Student: The target is a bacterial L,D-TPase catalytic domain-containing protein: MRSQKNRKIQKHYLMWTYLFIGISILPMCKQNTSHLYHVALTSTVDSIVVYKSKREMHVFNNHHLLKIYRIALGSNPVGKKQFQGDMKTPEGKYSINSKNPQSAYYLNLGISYPNESDKAIAKKNGKSAGGDIKIHGLPNGSGALGKAHLLSDWTHGCIAVTNEEIKELYEFVPIGTSIHLYP

The starting minibinder is: MSEKEKVLEIARVAAKYFLEETGLENTKEGEKLRKIVEKYAKEMSPMEFIYKAADILRKELKKLKQ

Tutor: All structures and effects on binding here are computed predictions, not measurements.

Student: True or false: I50Y would cost the binder some of its binding.

Tutor: True, the predicted loss is large. Ile50, in the binder's third helix, nestles against the target's Pro139, Leu145 and Trp154. With tyrosine there, the model cannot place the binder reliably. A long ring with a polar tip probably fits this hydrophobic patch poorly.

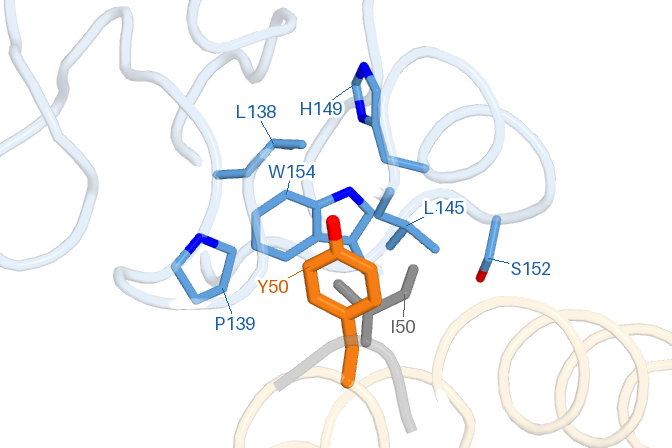
I50Y near the target's Pro139, Leu145 and Trp154, with the old side chain gray, the new one orange and target residues blue. The close-ups each come from a single predicted structure, whose polar contacts are dashed; a bond that most other predictions lack is treated as absent in the text.

Student: Does I50V retain, exceed or fall short of the binding of the baseline, our best design so far?

Tutor: It is predicted to fall short. Valine keeps isoleucine's target partners, and its backbone adds a hydrogen bond to the target's Ser142. Being one carbon smaller, though, it may fill the space less completely.

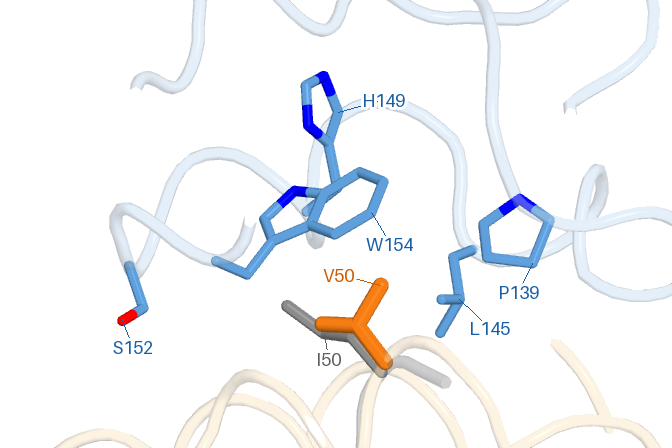
I50V beside the target's Pro139, Leu145 and Trp154.

Student: Any binding benefit from P46D/Y51I?

Tutor: None, the pair is predicted to be a serious liability. In the binder's third helix, Pro46 only grazes the target's Ser152, while Tyr51 lies against Tyr105, Pro139, Trp154 and His156, hydrogen bonding to Tyr105 and His156. The variant has no dependable docked position. Isoleucine lacks tyrosine's ring and hydroxyl, but the new aspartate could also be responsible.

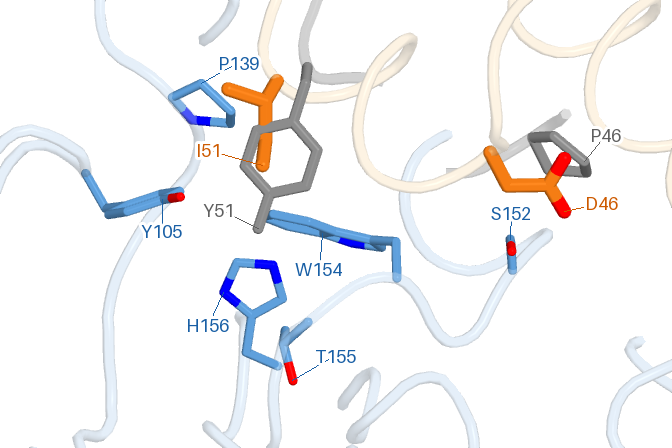
P46D/Y51I with the target's Tyr105, Ser152, Trp154 and His156.

Student: Would A14H/R58L be a step backward?

Tutor: Yes, modelled binding worsens. Ala14, in the binder's first helix, brushes the target's Leu145, whereas histidine leans on Ser142. Arg58, in the third helix, skims the target's Gly141, and leucine finds no lasting partner. The binder's Ile10 gains the target's Leu145, but Ile50 loses it, and Tyr51 loses both Pro139 and its hydrogen bond to Tyr105. Either swap might have unsettled the fit.

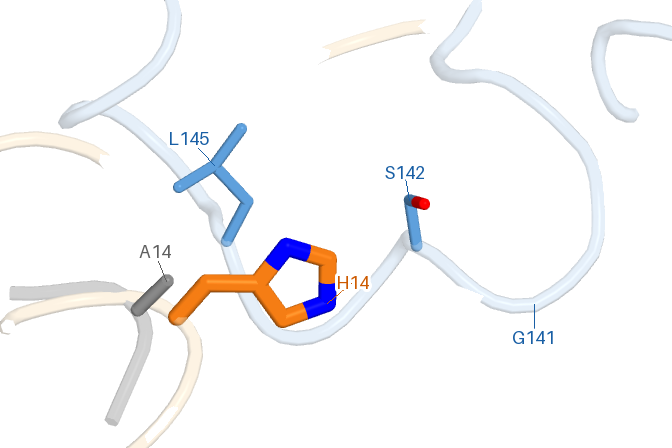
A14H near the target's Gly141, Ser142 and Leu145.

Student: Would trading the baseline for I50G improve our hit?

Tutor: No, a major setback is predicted, with no trustworthy binding arrangement. Glycine removes the side chain that meets the target's Pro139, Leu145 and Trp154, and it tends to destabilize helices. Alongside tyrosine and valine, this suggests the site wants something very close to isoleucine's size and shape.

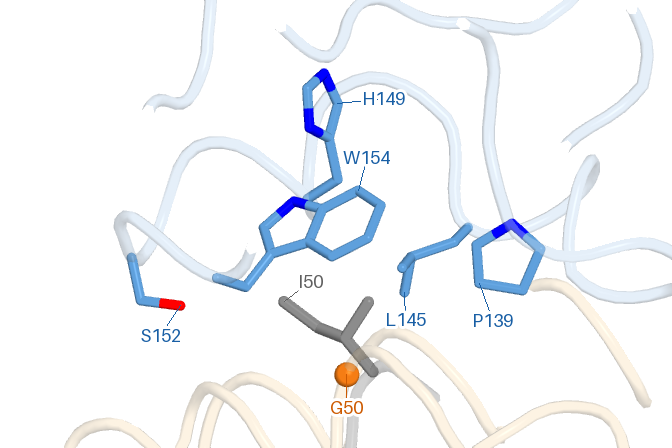
I50G facing the target's Pro139, Leu145 and Trp154.

Student: True or false: K6H would cost some binding.

Tutor: True, predicted binding falls sharply. Lys6, in the binder's first helix, has only a glancing contact with the target's Leu151, yet with histidine the complex becomes uncertain. So light a contact does not explain this result.

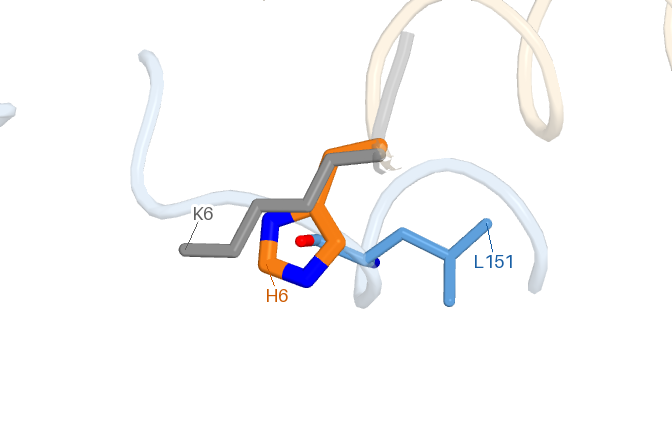
K6H next to the target's Leu151.

Student: Does M47Y match, beat or trail the baseline?

Tutor: It trails in predicted binding. Met47, in the binder's third helix, rests on the target's Trp154 and His156. Tyrosine keeps both and adds a hydrogen bond to His156. However, the binder's Ile50 exchanges the target's Pro139 and Leu145 for His149, and Glu9 loses Leu151. The rigid ring may displace the binder where flexible methionine adapts.

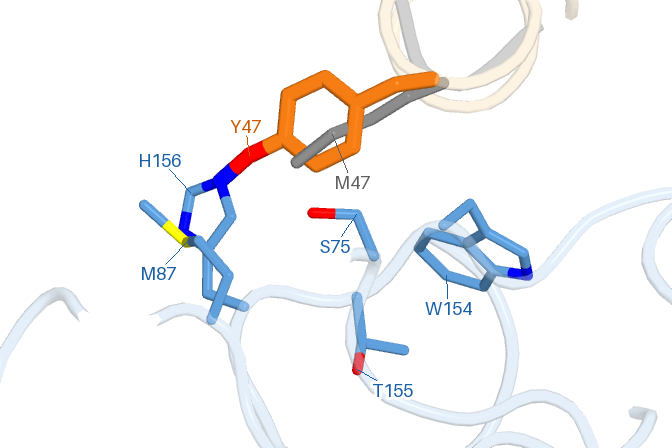
M47Y beside the target's Trp154 and His156.

Student: Is there anything to gain from I10W/A54H?

Tutor: No, the pair is predicted to do heavy damage. The binder's Ile10 touches the target's Leu151 from the first helix. Ala54, in the third, sits against the target's Gly141 and Ser142, with a backbone hydrogen bond to the serine. The variant finds no convincing placement. Both swaps add bulk, so crowding at either site is plausible.

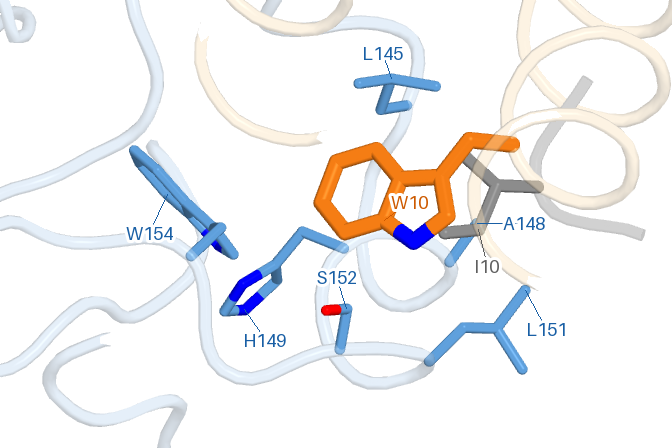
I10W near the target's Leu145, Ala148 and Leu151.

Student: Would A53P/A54R set this binder back?

Tutor: Yes, modelled binding worsens greatly, and the docking is unreliable. The binder's Ala53 contacts the target's Leu145, while Ala54 lies close against the loop at Gly141 and Ser142. Proline can kink a helix and arginine may be too large for that gap, but their effects cannot be separated.

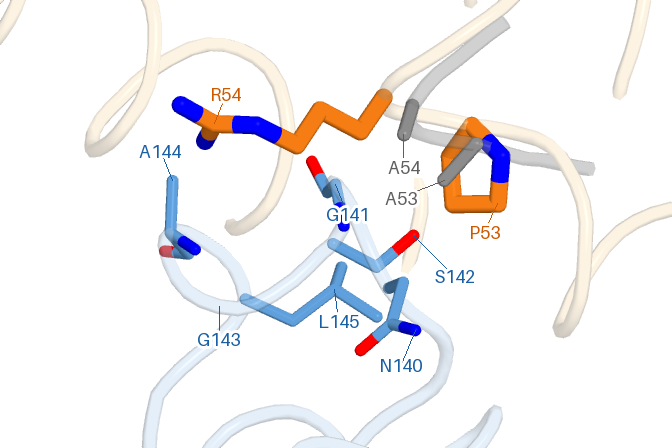
A53P/A54R overlaid on the baseline's pose, near the target's Gly141, Ser142 and Leu145.

Student: Would replacing the baseline with A14Q/I50D improve matters?

Tutor: No, it is a severe predicted setback, leaving no credible complex. Aspartate brings a charge to where the binder's Ile50 meets the target's nonpolar Pro139, Leu145 and Trp154, and burying a charge is usually costly. Glutamine also enlarges the binder's Ala14 beside the target's Leu145 and may share the blame.

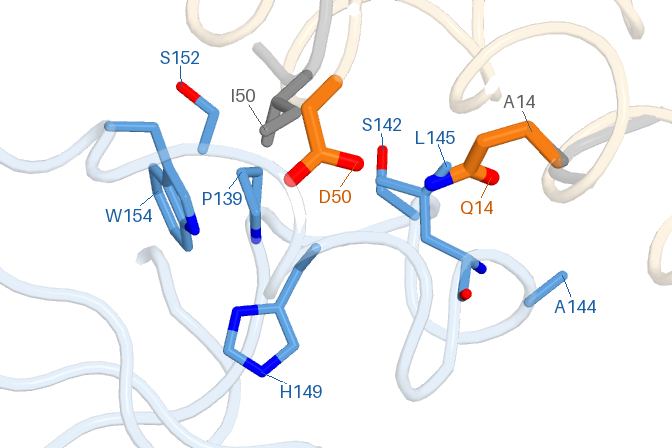
A14Q/I50D overlaid on the baseline's pose, with the target's Pro139, Leu145 and Trp154.

Student: True or false: F18Y would cost some binding.

Tutor: False, it gains predicted binding and becomes the baseline. Neither ring at this position in the binder's first helix keeps contact with the target. Elsewhere, the binder's Met47 picks up the target's Ser75, Tyr51 gives up Pro139 and its hydrogen bond to Tyr105, and Ala54 no longer presses against Ser142. The added hydroxyl may alter how the helices settle, but these contacts do not account for the gain.

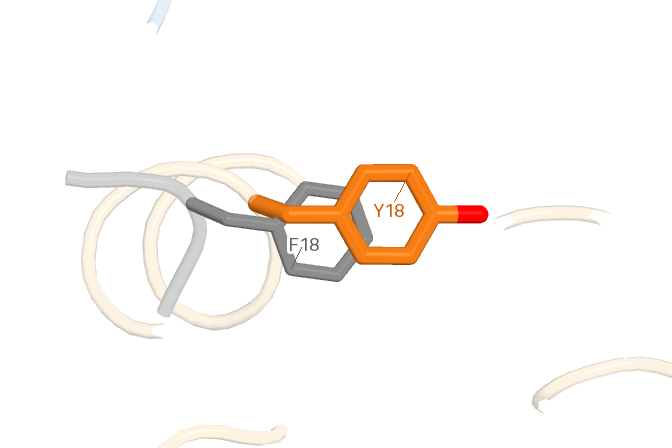
F18Y, with no target residue close enough to be drawn.

Student: Does I10V/A14N retain, exceed or fall short of this baseline's binding?

Tutor: It is predicted to fall far short, with no well-defined placement. Valine shortens the binder side chain touching the target's Leu151. Asparagine puts a polar group near the target's Leu145 and suits a helix less well than alanine does. Either could matter.

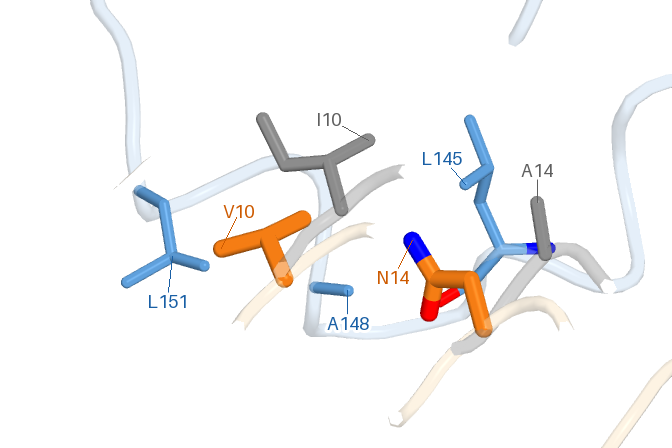
I10V/A14N overlaid on the baseline's pose, near the target's Leu145, Ala148 and Leu151.

Student: Any binding benefit from A53N?

Tutor: Yes, a predicted benefit, so it joins F18Y in the baseline. By this stage the binder's Ala53 just brushes the target's Ser142, whereas asparagine hydrogen bonds to it. An amide can both donate and accept hydrogen bonds, which likely suits this polar spot on the loop.

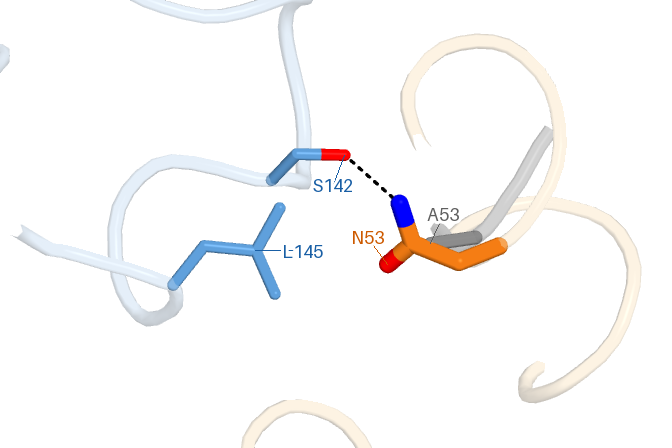
A53N beside the target's Ser142 and Leu145.

Student: Would M1K/V13E be a step backward?

Tutor: Yes, a long one in the predictions. At the binder's amino terminus, methionine and lysine alike only graze the target's Leu151. Val13, in the first helix, fits against the target's Leu145 and Ala148, but glutamate keeps only Ala148. The binder's Met47 also loses the target's Ser75. A charge on that hydrophobic surface is the likelier cause, though neither swap is tested alone.

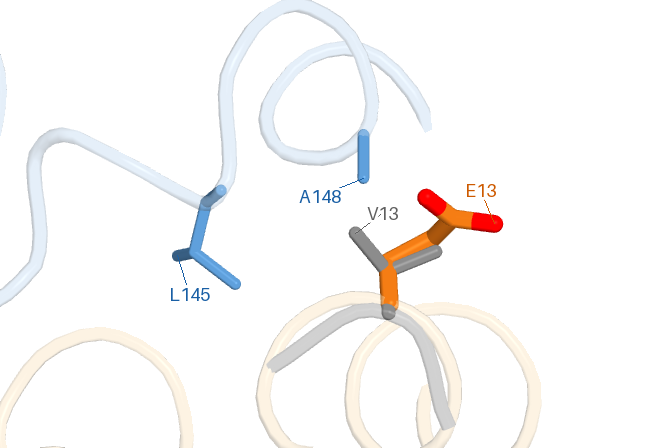
V13E facing the target's Leu145 and Ala148.

Student: Would moving to E21D/Y51M improve our hit?

Tutor: No, predicted binding drops steeply. Shortening Glu21, in the binder's first helix, removes a faint touch on the target's Ala144. Methionine at 51 still meets the target's Tyr105 and Trp154 but loses His156, hydrogen bond included, and the binder's Met47 again loses Ser75. This points toward tyrosine's ring and hydroxyl, without clearing E21D.

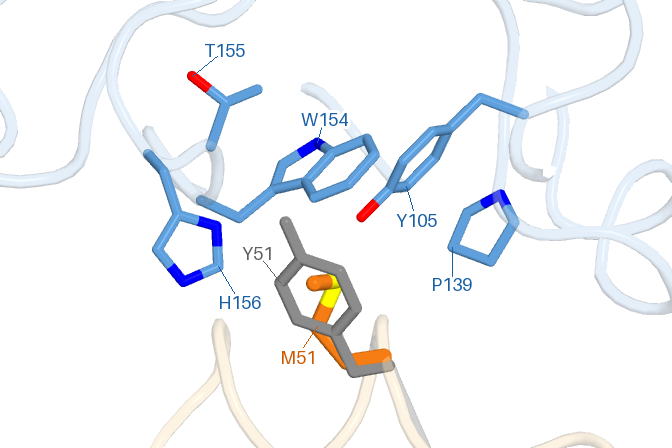
Y51M with the target's Tyr105, Trp154 and His156.

Student: True or false: Y17H/P46K would cost some binding.

Tutor: True, much of the predicted binding is lost, and the binder's position becomes doubtful. Tyr17, in its first helix, rests on the target's Ala144, and Pro46 lightly touches the target's Ser152. Proline often suits the start of a helix, so replacing it may matter here and in P46D/Y51I, but both trials include another swap.

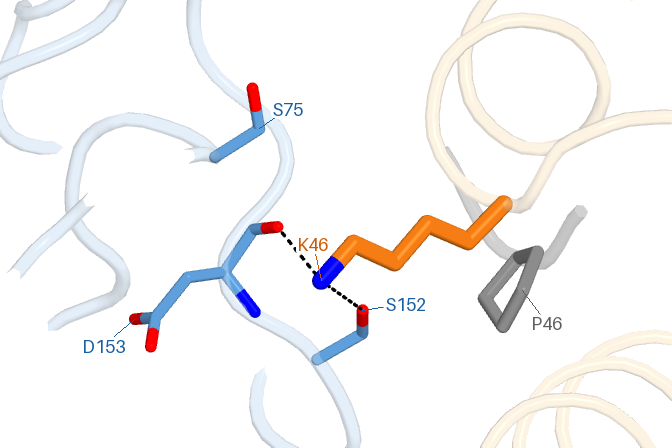
P46K near the target's Ser75, Ser152 and Asp153.

Student: Does Y17E/E20K match, beat or trail the baseline?

Tutor: It beats it in predicted binding, and both swaps are carried forward. The binder's Glu17 meets the target's Ala144 as tyrosine does, so a ring seems unnecessary. Position 20, also in the first helix, has no persistent target contact before or after. Glu17 and Lys20 lie about a turn apart and might steady the helix through a salt bridge, but that is conjecture, and neither earns the credit alone.

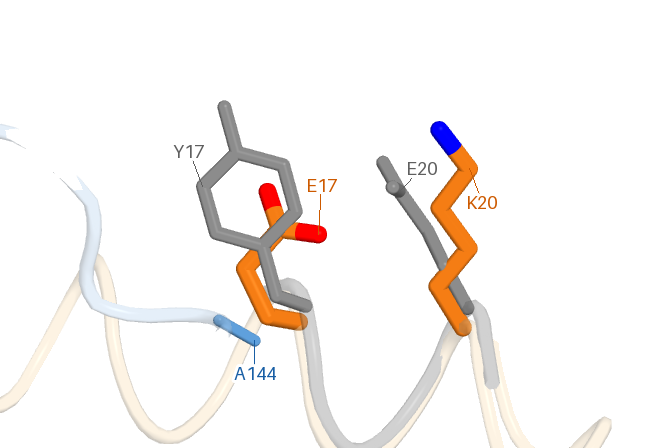
Y17E/E20K near the target's Ala144.

Student: Any binding benefit from E21Q?

Tutor: No benefit and no harm are predicted, so the baseline stays. The binder's Glu21 now has no regular target partner, and glutamine merely skims the target's Ala144. The charge at this peripheral position appears to matter little.

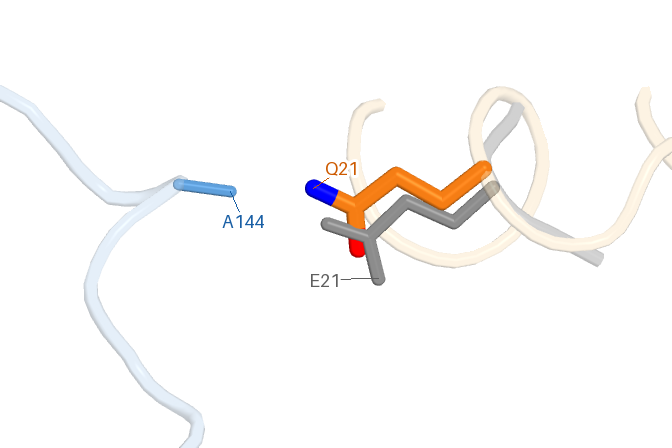
E21Q near the target's Ala144.

Student: Which design comes out best overall?

Tutor: The one carrying Y17E/E20K, F18Y and A53N. It has a confidently modelled interface and far better predicted binding than the start. Its sequence is: MSEKEKVLEIARVAAKEYLKETGLENTKEGEKLRKIVEKYAKEMSPMEFIYKNADILRKELKKLKQ

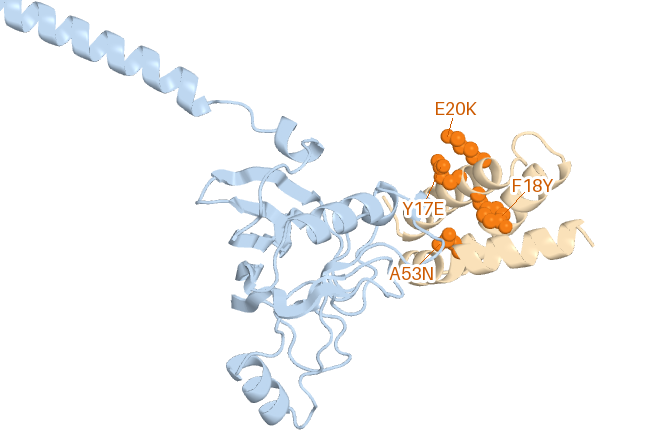
The whole final complex, with the target pale blue, the binder pale orange and side chains that differ from the start as orange spheres.

Student: What does this target want from a binder?

Tutor: The predictions favor a closely fitted, mostly hydrophobic face with well-placed hydrogen bonds. On the binder's third helix, they prefer isoleucine at 50 against the target's Pro139 and Trp154, and flexible methionine at 47 against Ser75, Trp154 and His156. Asparagine at 53 supplies a hydrogen bond to the target's Ser142.

Other preferences are less certain because they rest on paired swaps. These are the binder's Tyr51, lying against the target's Tyr105 and Trp154 and hydrogen bonding to His156, a small Ala54 by Gly141, and Pro46 by Ser152. On the first helix, they include nonpolar Ile10 and Val13 across the target's Leu145, Ala148 and Leu151, with Ala14 kept small.

At the margins, the binder's Glu9 meets the target's Leu151 and Glu17 meets Ala144. The predictions also favor Tyr18, and Lys20 together with Glu17, although positions 18 and 20 have no steady hold on the target.

They disfavor resizing the binder's Ile50, tyrosine at 47 and histidine at 6, and probably charges at 13 or 50, bulk at 10 or 54, and proline at 53. An extra hydrogen bond is not enough by itself: in these models it helps only when the surrounding fit appears to survive.